# A nanobody against a Micromonospora sigma factor

The starting design is a nanobody that lays all three of its CDR loops against a largely helical surface. Its target is a sigma factor from Micromonospora, possibly just one domain of it.

Target sequence: MDGAEPAFEEFVRARWTSPVRYGYVLTGSPHDAADLAQEALARLGSAWPRVVRRDNPDAYVRTTMARLHISW

Starting nanobody: QVQLVETGGGSVQAGDSLTLSCAASERIDSLLVLGWYRQVPGKEREPVAALRVLSGKTNYADSVEGRFTISRDNAKNTMYLRMSSLKPEDTAVYYCAAIADGYSGGGFDYWGQGTQVTVSS

Predicted complex (target, then binder):
Amino acid sequence: MDGAEPAFEEFVRARWTSPVRYGYVLTGSPHDAADLAQEALARLGSAWPRVVRRDNPDAYVRTTMARLHISW
Amino acid sequence: QVQLVETGGGSVQAGDSLTLSCAASERIDSLLVLGWYRQVPGKEREPVAALRVLSGKTNYADSVEGRFTISRDNAKNTMYLRMSSLKPEDTAVYYCAAIADGYSGGGFDYWGQGTQVTVSS
């Protein structure tokens, strides 16, 4: 069904493991992966109305994690 | 969008301390990463320090670890680089920089004009 924007909490519940797996690819460390994913998801939550209208929250999370990681 | 302005550079002697300031035109607590870079003429800019805004976690170049501290004051929209035990090798133009959010491409989105730090032996 088109029309309703999904809630941020629903997105996180459905997809939280994907950013953690990506964080492990980036860092090689379960602890660092969890930290990176947590920070990126917190940022997504703050930006949710804007990002969900742009239609790619998964890409936002991956890009945010990459930018956090590269600056480290 | 975000304007960054460095102050605090100057000439000092080896062993001295110096604190650089970087004022932002918008709220720094909404940014993703704050950073300091430096550049010696004829060389590429190199990272000095970074701060992840939400978590507060910091990272430093090996050459400055234990001597430099990045910090911020959200109320003043200002980030800082406190440099202690300065060495002639720290002589460079120092730039503050920021990453705004996760949508932009690689690298830092905003840069200051740079401030010169000169350390004499």
């Amino acid at each position: 069904m088109d029309g309703a924007e999904p809630a941020f909490e629903e997105f996180v519940r459905a997809r939280w493991t994907s950013p953690v797996r990506y964080g492990y690819v980036l860092t090689g460390s379960p602890h660092d992966a969890a930290d990176l994913a947590q920070e990126a998801l917190a940022r997504l939550g703050s930006a949710w109305p804007r990002v969900v209208r742009r239609d790619n929250p998964d890409a936002y999370v991956r890009t945010t994690m990459a930018r956090l990681h590269i600056s480290w | 969008q975000v304007q960054l302005v460095e102050t605090g550079g100057g000439s000092v002697q080896a062993g001295d301390s110096l604190t650089l300031s970087c004022a932002a035109s918008e709220r720094i607590d909404s940014l993703l990463v704050l950073g300091w870079y430096r550049q010696v003429p004829g060389k590429e800019r190199e990272p000095v320090a970074a701060l992840r805004v939400l978590s507060g976690k910091t990272n430093y170049a090996d050459s400055v670890e234990g001597r430099f501290t990045i910090s911020r004051d959200n109320a003043k929209n200002t980030m800082y680089l406190r440099m202690s035990s300065l060495k002639p090798e720290d002589t460079a133009v120092y730039y503050c920089a920021a990453i705004a959010d996760g949508y932009s491409g690689g690298g830092f989105d905003y840069w200051g004009q740079g401030t010169q730090v000169t350390v004499s032996s």

Residues are numbered sequentially along each chain, not by an antibody scheme. In CDR1, Leu32 rests on target Arg43, Thr64 and Leu68. CDR2 faces target Asp35, Glu39 and Trp72, while CDR3 gathers around target Arg67 and reaches Arg50 and Tyr60.

All structures and outcomes here come from prediction, and real binding may differ. Each mutant alters the nanobody and is compared with the best design so far.

## The charged patches and the helical face

Problem: Does serine 55 to lysine with aspartate 101 to threonine make a stronger, weaker or unchanged predicted binder?

Solution: Unchanged, so the starting design stays. Lys55 trades a hydrogen bond to target Glu39 for a salt bridge with Asp35 and a hydrogen bond to Gln38. Thr101 loses the salt bridge to target Arg50, so gain and loss may cancel.

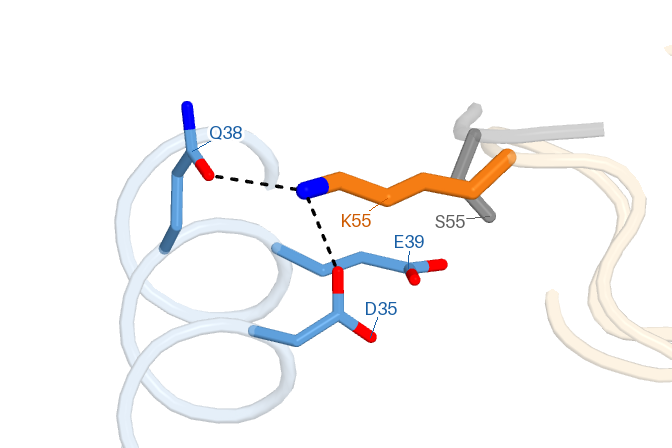
Serine 55 to lysine near target Asp35, Gln38 and Glu39, with the old side chain gray, the new one orange and target residues blue. Here and below, any dashes link polar atoms that lie close in one sampled model; the text follows the consensus of the predictions, so the two can differ.

Problem: With leucine 32 to alanine, alanine 100 to glycine, glycine 102 to proline and phenylalanine 108 to histidine, does predicted binding go down?

Solution: No, it goes up, and all four carry forward. Gly102 only grazed the target, whereas Pro102 packs against its Arg43, Thr64 and Leu68, which Ala32 largely vacates. Residue 100 has no steady contact either way, and His108 lets go of target Ser71. Proline may fill the space and stiffen CDR3, but its share cannot be separated.

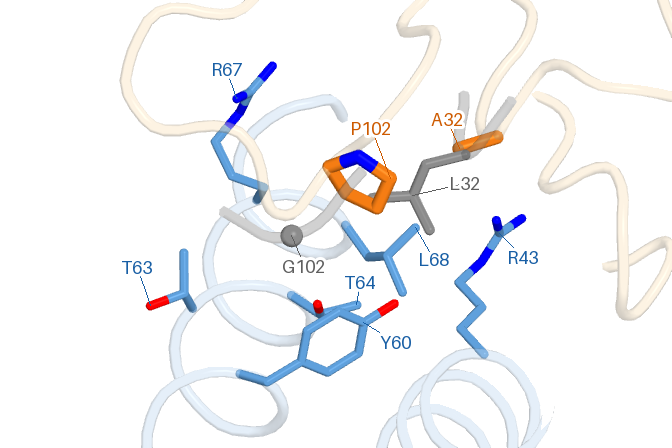
Glycine 102 to proline and leucine 32 to alanine, near target Arg43, Thr64 and Leu68.

Problem: Is predicted binding enhanced by leucine 31 to phenylalanine with alanine 32 to leucine?

Solution: Yes, enhanced, and both are kept. Leu32 again reaches target Arg43, Thr64 and Leu68, plus Arg67, while Pro102 yields its Leu68 contact. Phe31, like the leucine before it, just brushes target Arg43. Restored nonpolar packing is a plausible cause, though not tested alone.

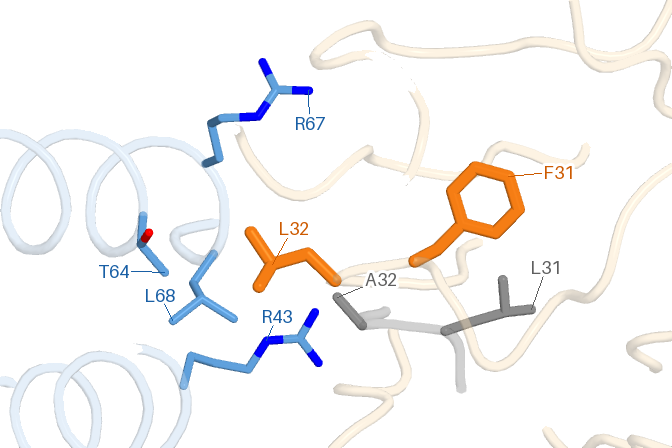
Alanine 32 to leucine and leucine 31 to phenylalanine, near target Arg43, Thr64, Arg67 and Leu68.

Problem: What is the expected effect of serine 30 to valine, leucine 54 to aspartate, aspartate 101 to alanine and serine 104 to threonine?

Solution: Greatly diminished binding is expected. The mutant has no reliable placement, so its contacts are unknown. Ser30 and Ser104 made little or no contact, but Leu54 lay on target Ala42 and Arg43, and Asp101 bonded to Arg43 and Tyr60. Putting a negative charge near target Glu39 may also hurt.

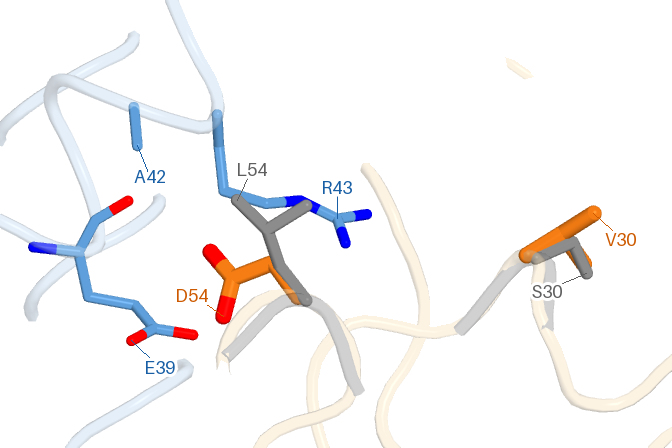
Leucine 54 to aspartate and serine 30 to valine, overlaid on the earlier pose near target Glu39, Ala42 and Arg43.

Problem: Is predicted binding stronger, weaker or unchanged after leucine 32 to proline and valine 33 to leucine?

Solution: Much weaker, with no trustworthy pose. Both original residues touched target Leu68. Proline may distort CDR1, and the larger Leu33 may crowd the patch.

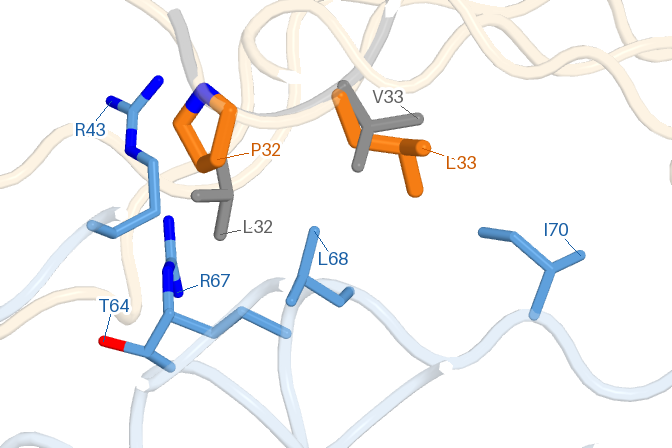
Leucine 32 to proline and valine 33 to leucine, overlaid on the earlier pose near target Arg43, Thr64 and Leu68.

Problem: If I introduce leucine 32 to phenylalanine, leucine 54 to proline, aspartate 101 to serine and tyrosine 103 to methionine, does predicted binding go down?

Solution: Yes, it drops sharply, and the placement becomes uncertain. Contacts in all three loops are altered, including those of Tyr103 with target Arg50, Val51, Asp55 and Tyr60. Phe32 may be too bulky, but no single mutation can be blamed.

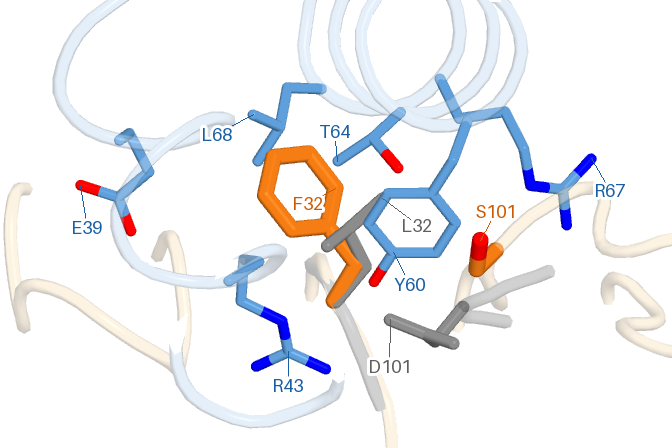
Leucine 32 to phenylalanine and aspartate 101 to serine, overlaid on the earlier pose near target Arg43, Tyr60 and Leu68.

## Around target Glu39 and Arg43

Problem: In the current background, does serine 55 to lysine with aspartate 101 to threonine enhance predicted binding?

Solution: No, it is essentially unaltered, and the pair is not kept. Lys55 loses serine's hydrogen bonds to target Glu39 and only skims the surface. Thr101 gives up aspartate's bonds to target Arg43 and Tyr60. The contacts do not explain why this costs so little.

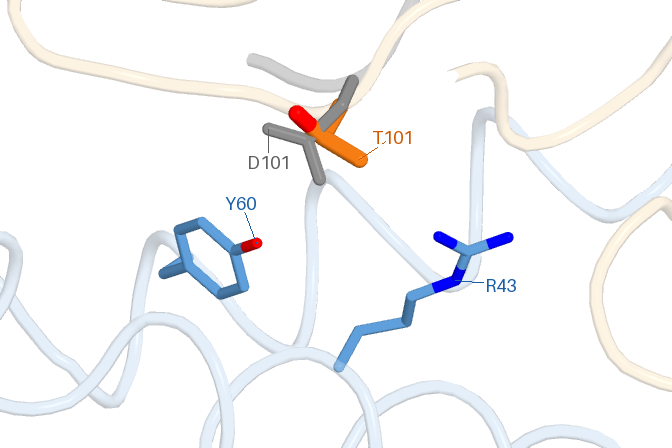
Aspartate 101 to threonine, near target Arg43 and Tyr60.

Problem: In short, what should leucine 54 to valine with isoleucine 99 to valine do to binding?

Solution: It is expected to diminish binding greatly. Val54 shifts from target Ala42 and Arg43 to Glu39, while Val99 still packs on Arg67. Framework residues Pro47 and Ala61 lose target Ile70 and Trp72, suggesting that the shorter side chains change how the nanobody sits.

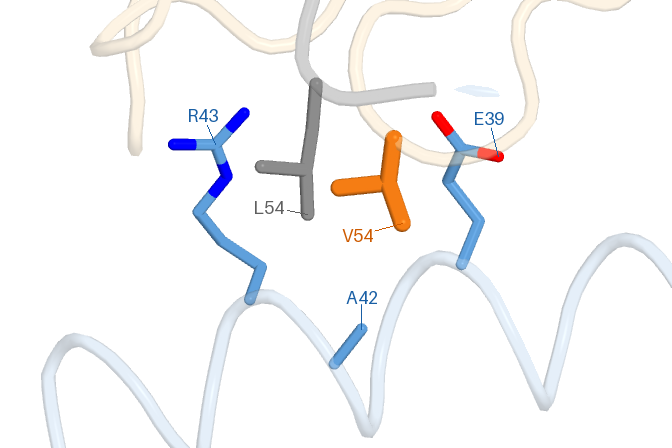
Leucine 54 to valine, near target Glu39, Ala42 and Arg43.

Problem: Which bin suits leucine 32 to lysine with tyrosine 103 to arginine: stronger, weaker or unchanged predicted binding?

Solution: Weaker, by a wide margin, with no dependable pose. Leu32 lay against target Arg43 and Arg67, and Tyr103 against Arg50. Positive charges at these positions probably meet repulsion.

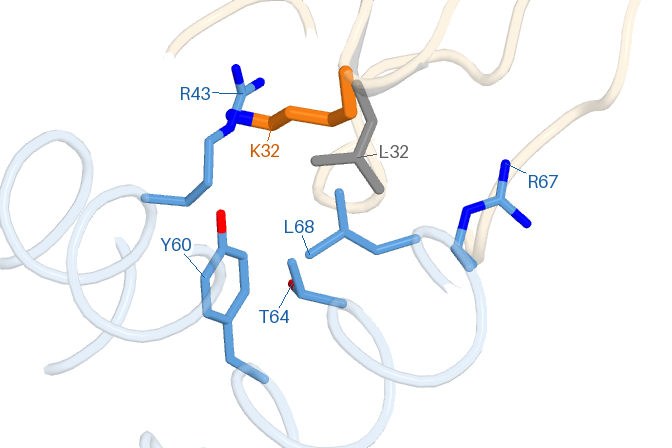
Leucine 32 to lysine, overlaid on the earlier pose near target Arg43, Arg67 and Leu68.

Problem: Given arginine 52 to lysine, serine 55 to threonine, glycine 100 to alanine and aspartate 101 to asparagine, does predicted binding go down?

Solution: Yes, steeply, and no clear pose emerges. Arg52 formed a salt bridge with target Asp35 and packed on Glu39 and Leu68, which lysine may not reproduce. The others held bonds to target Glu39, Arg67 and Arg43, so these modest changes may add up.

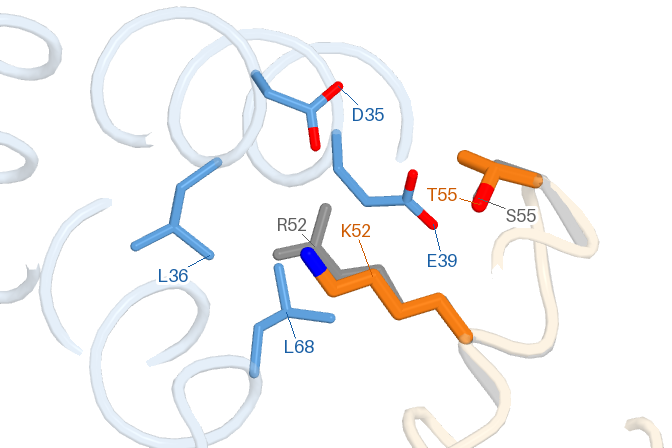
Arginine 52 to lysine and serine 55 to threonine, overlaid on the earlier pose near target Asp35, Glu39 and Leu68.

## CDR3 and the flanking CDR2 contacts

Problem: Is predicted binding enhanced by serine 55 to threonine, glycine 100 to asparagine, aspartate 101 to tyrosine and tyrosine 103 to phenylalanine?

Solution: No, it is greatly diminished, and the pose is unresolved. Phe103 lacks the hydroxyl that can bond to target Asp55. Larger side chains at 100 and 101 may also disturb the Gly100 backbone bond to target Arg67.

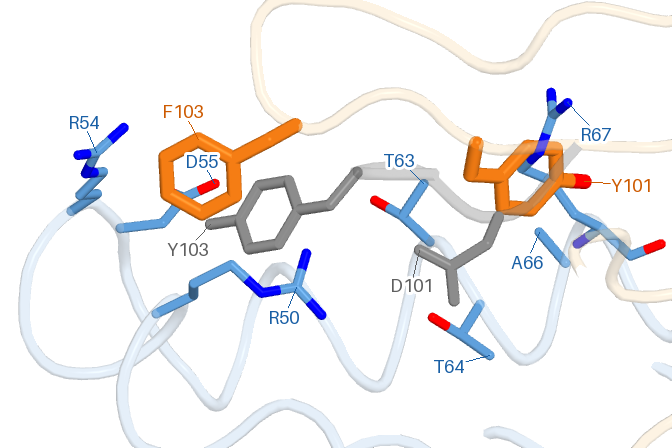
Tyrosine 103 to phenylalanine and aspartate 101 to tyrosine, overlaid on the earlier pose near target Arg50, Asp55 and Arg67.

Problem: What effect is expected from valine 53 to threonine, asparagine 59 to serine, aspartate 101 to tryptophan and histidine 108 to tryptophan?

Solution: Binding is expected to fall a long way, with no credible placement. Val53 hardly touched the target, but Asn59 rested on its Trp72 and the His108 backbone bonded to its Arg67. Two tryptophans may overcrowd CDR3.

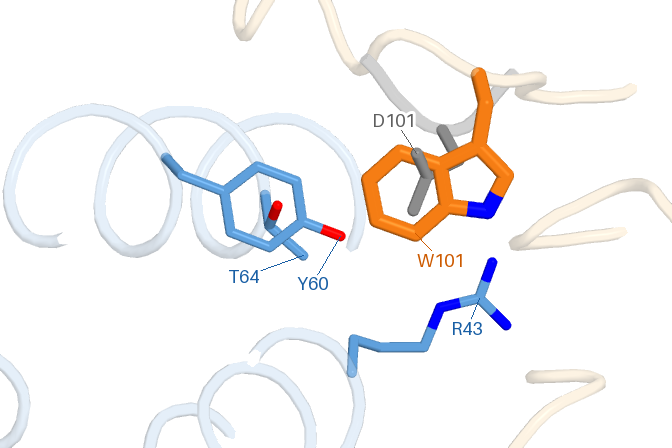
Aspartate 101 to tryptophan, overlaid on the earlier pose near target Arg43, Tyr60 and Thr64.

Problem: Sort serine 55 to lysine with tyrosine 103 to threonine: stronger, weaker or unchanged predicted binding?

Solution: Stronger, and both carry forward. Lys55 exchanges hydrogen bonds to target Glu39 for a salt bridge with Asp35 and a hydrogen bond to Gln38. Thr103 releases target Val51 and Asp55, but still packs on Arg50 and Tyr60 and now hydrogen-bonds to Arg50. Lys55 brought no net gain alongside Thr101, so keeping Asp101, adding Thr103 or both may matter.

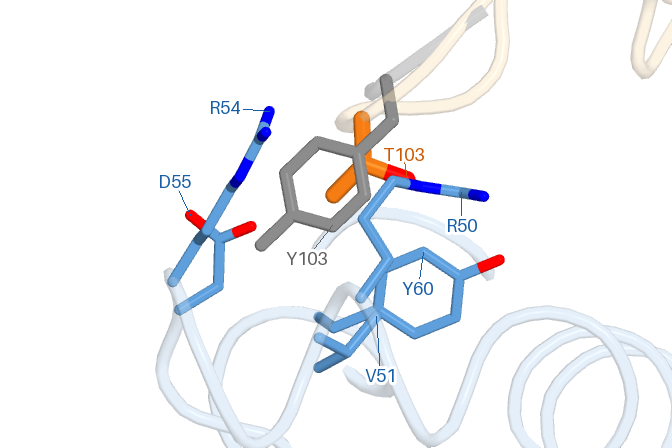
Tyrosine 103 to threonine, near target Arg50, Val51, Asp55 and Tyr60.

Problem: With leucine 54 to isoleucine and aspartate 101 to glutamate, does predicted binding go down?

Solution: Yes, it drops substantially. Ile54 keeps target Arg43 but swaps Glu39 for Ala42. Glu101 retains the hydrogen bond to target Tyr60 and gains a salt bridge with Arg50, while Thr103 loses both partners. The longer acid may displace its neighbour, so a new salt bridge need not help.

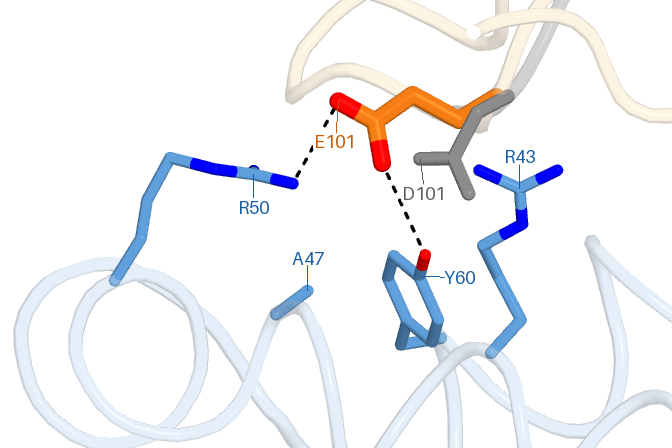
Aspartate 101 to glutamate, near target Arg43, Arg50 and Tyr60.

Problem: Do leucine 32 to tyrosine, lysine 55 to threonine, aspartate 101 to tryptophan and glycine 107 to phenylalanine enhance predicted binding?

Solution: No, they diminish it severely, leaving no convincing pose. Threonine cannot keep the salt bridge to target Asp35. Three aromatic side chains also arrive near target Leu68, Tyr60 and Arg67, where room may be scarce.

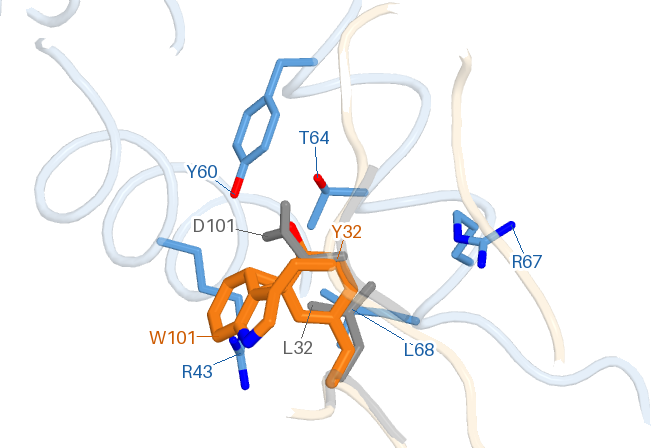
Aspartate 101 to tryptophan and leucine 32 to tyrosine, overlaid on the earlier pose near target Arg43, Tyr60 and Leu68.

Problem: Briefly, what is the expected effect of asparagine 59 to isoleucine with glycine 100 to tryptophan?

Solution: Much poorer binding is expected, and the placement is unreliable. Asn59 lay on target Trp72, and the Gly100 backbone bonded to Arg67. Tryptophan may not fit where the loop comes so close, though Ile59 could share the blame.

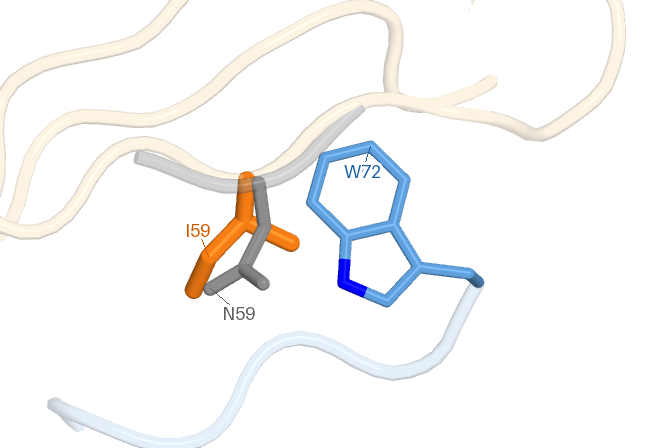
Asparagine 59 to isoleucine, overlaid on the earlier pose near target Trp72.

## The whole interface

The best design carries Phe31, Lys55, Gly100, Pro102, Thr103 and His108, with the original Leu32 restored. It is predicted to bind far better than the start, with moderate confidence in its interface.

Final nanobody: QVQLVETGGGSVQAGDSLTLSCAASERIDSFLVLGWYRQVPGKEREPVAALRVLKGKTNYADSVEGRFTISRDNAKNTMYLRMSSLKPEDTAVYYCAAIGDPTSGGGHDYWGQGTQVTVSS

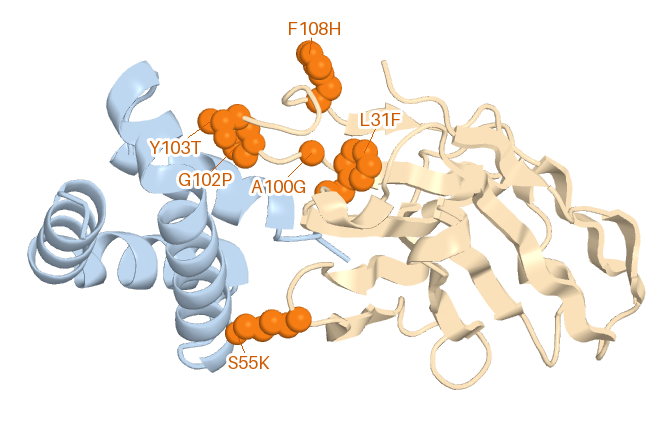
The final complex, with the target pale blue, the nanobody pale orange and side chains that differ from the start as orange spheres.

Because mutations always came in groups, individual preferences are inferences. The predictions favor medium-sized nonpolar side chains on the helical face: Leu32 against target Arg43, Thr64 and Leu68, Leu54 against Glu39 and Arg43, and Pro102 against Tyr60, Thr63, Thr64 and Arg67. They favor positive charge from Arg52, Lys55 and Lys57 around target Asp35, while Asn59 and the framework cover target Trp72.

In CDR3, they favor compact residues: Asp101 and Thr103 at target Tyr60 and Arg50, and Gly100 bonding through its backbone to Arg67, which Ile99 and Asp109 also hold. They argue against bulky aromatics at 32, 100 and 101, positive charge beside the target's arginines, and replacing Leu54, even with a close relative.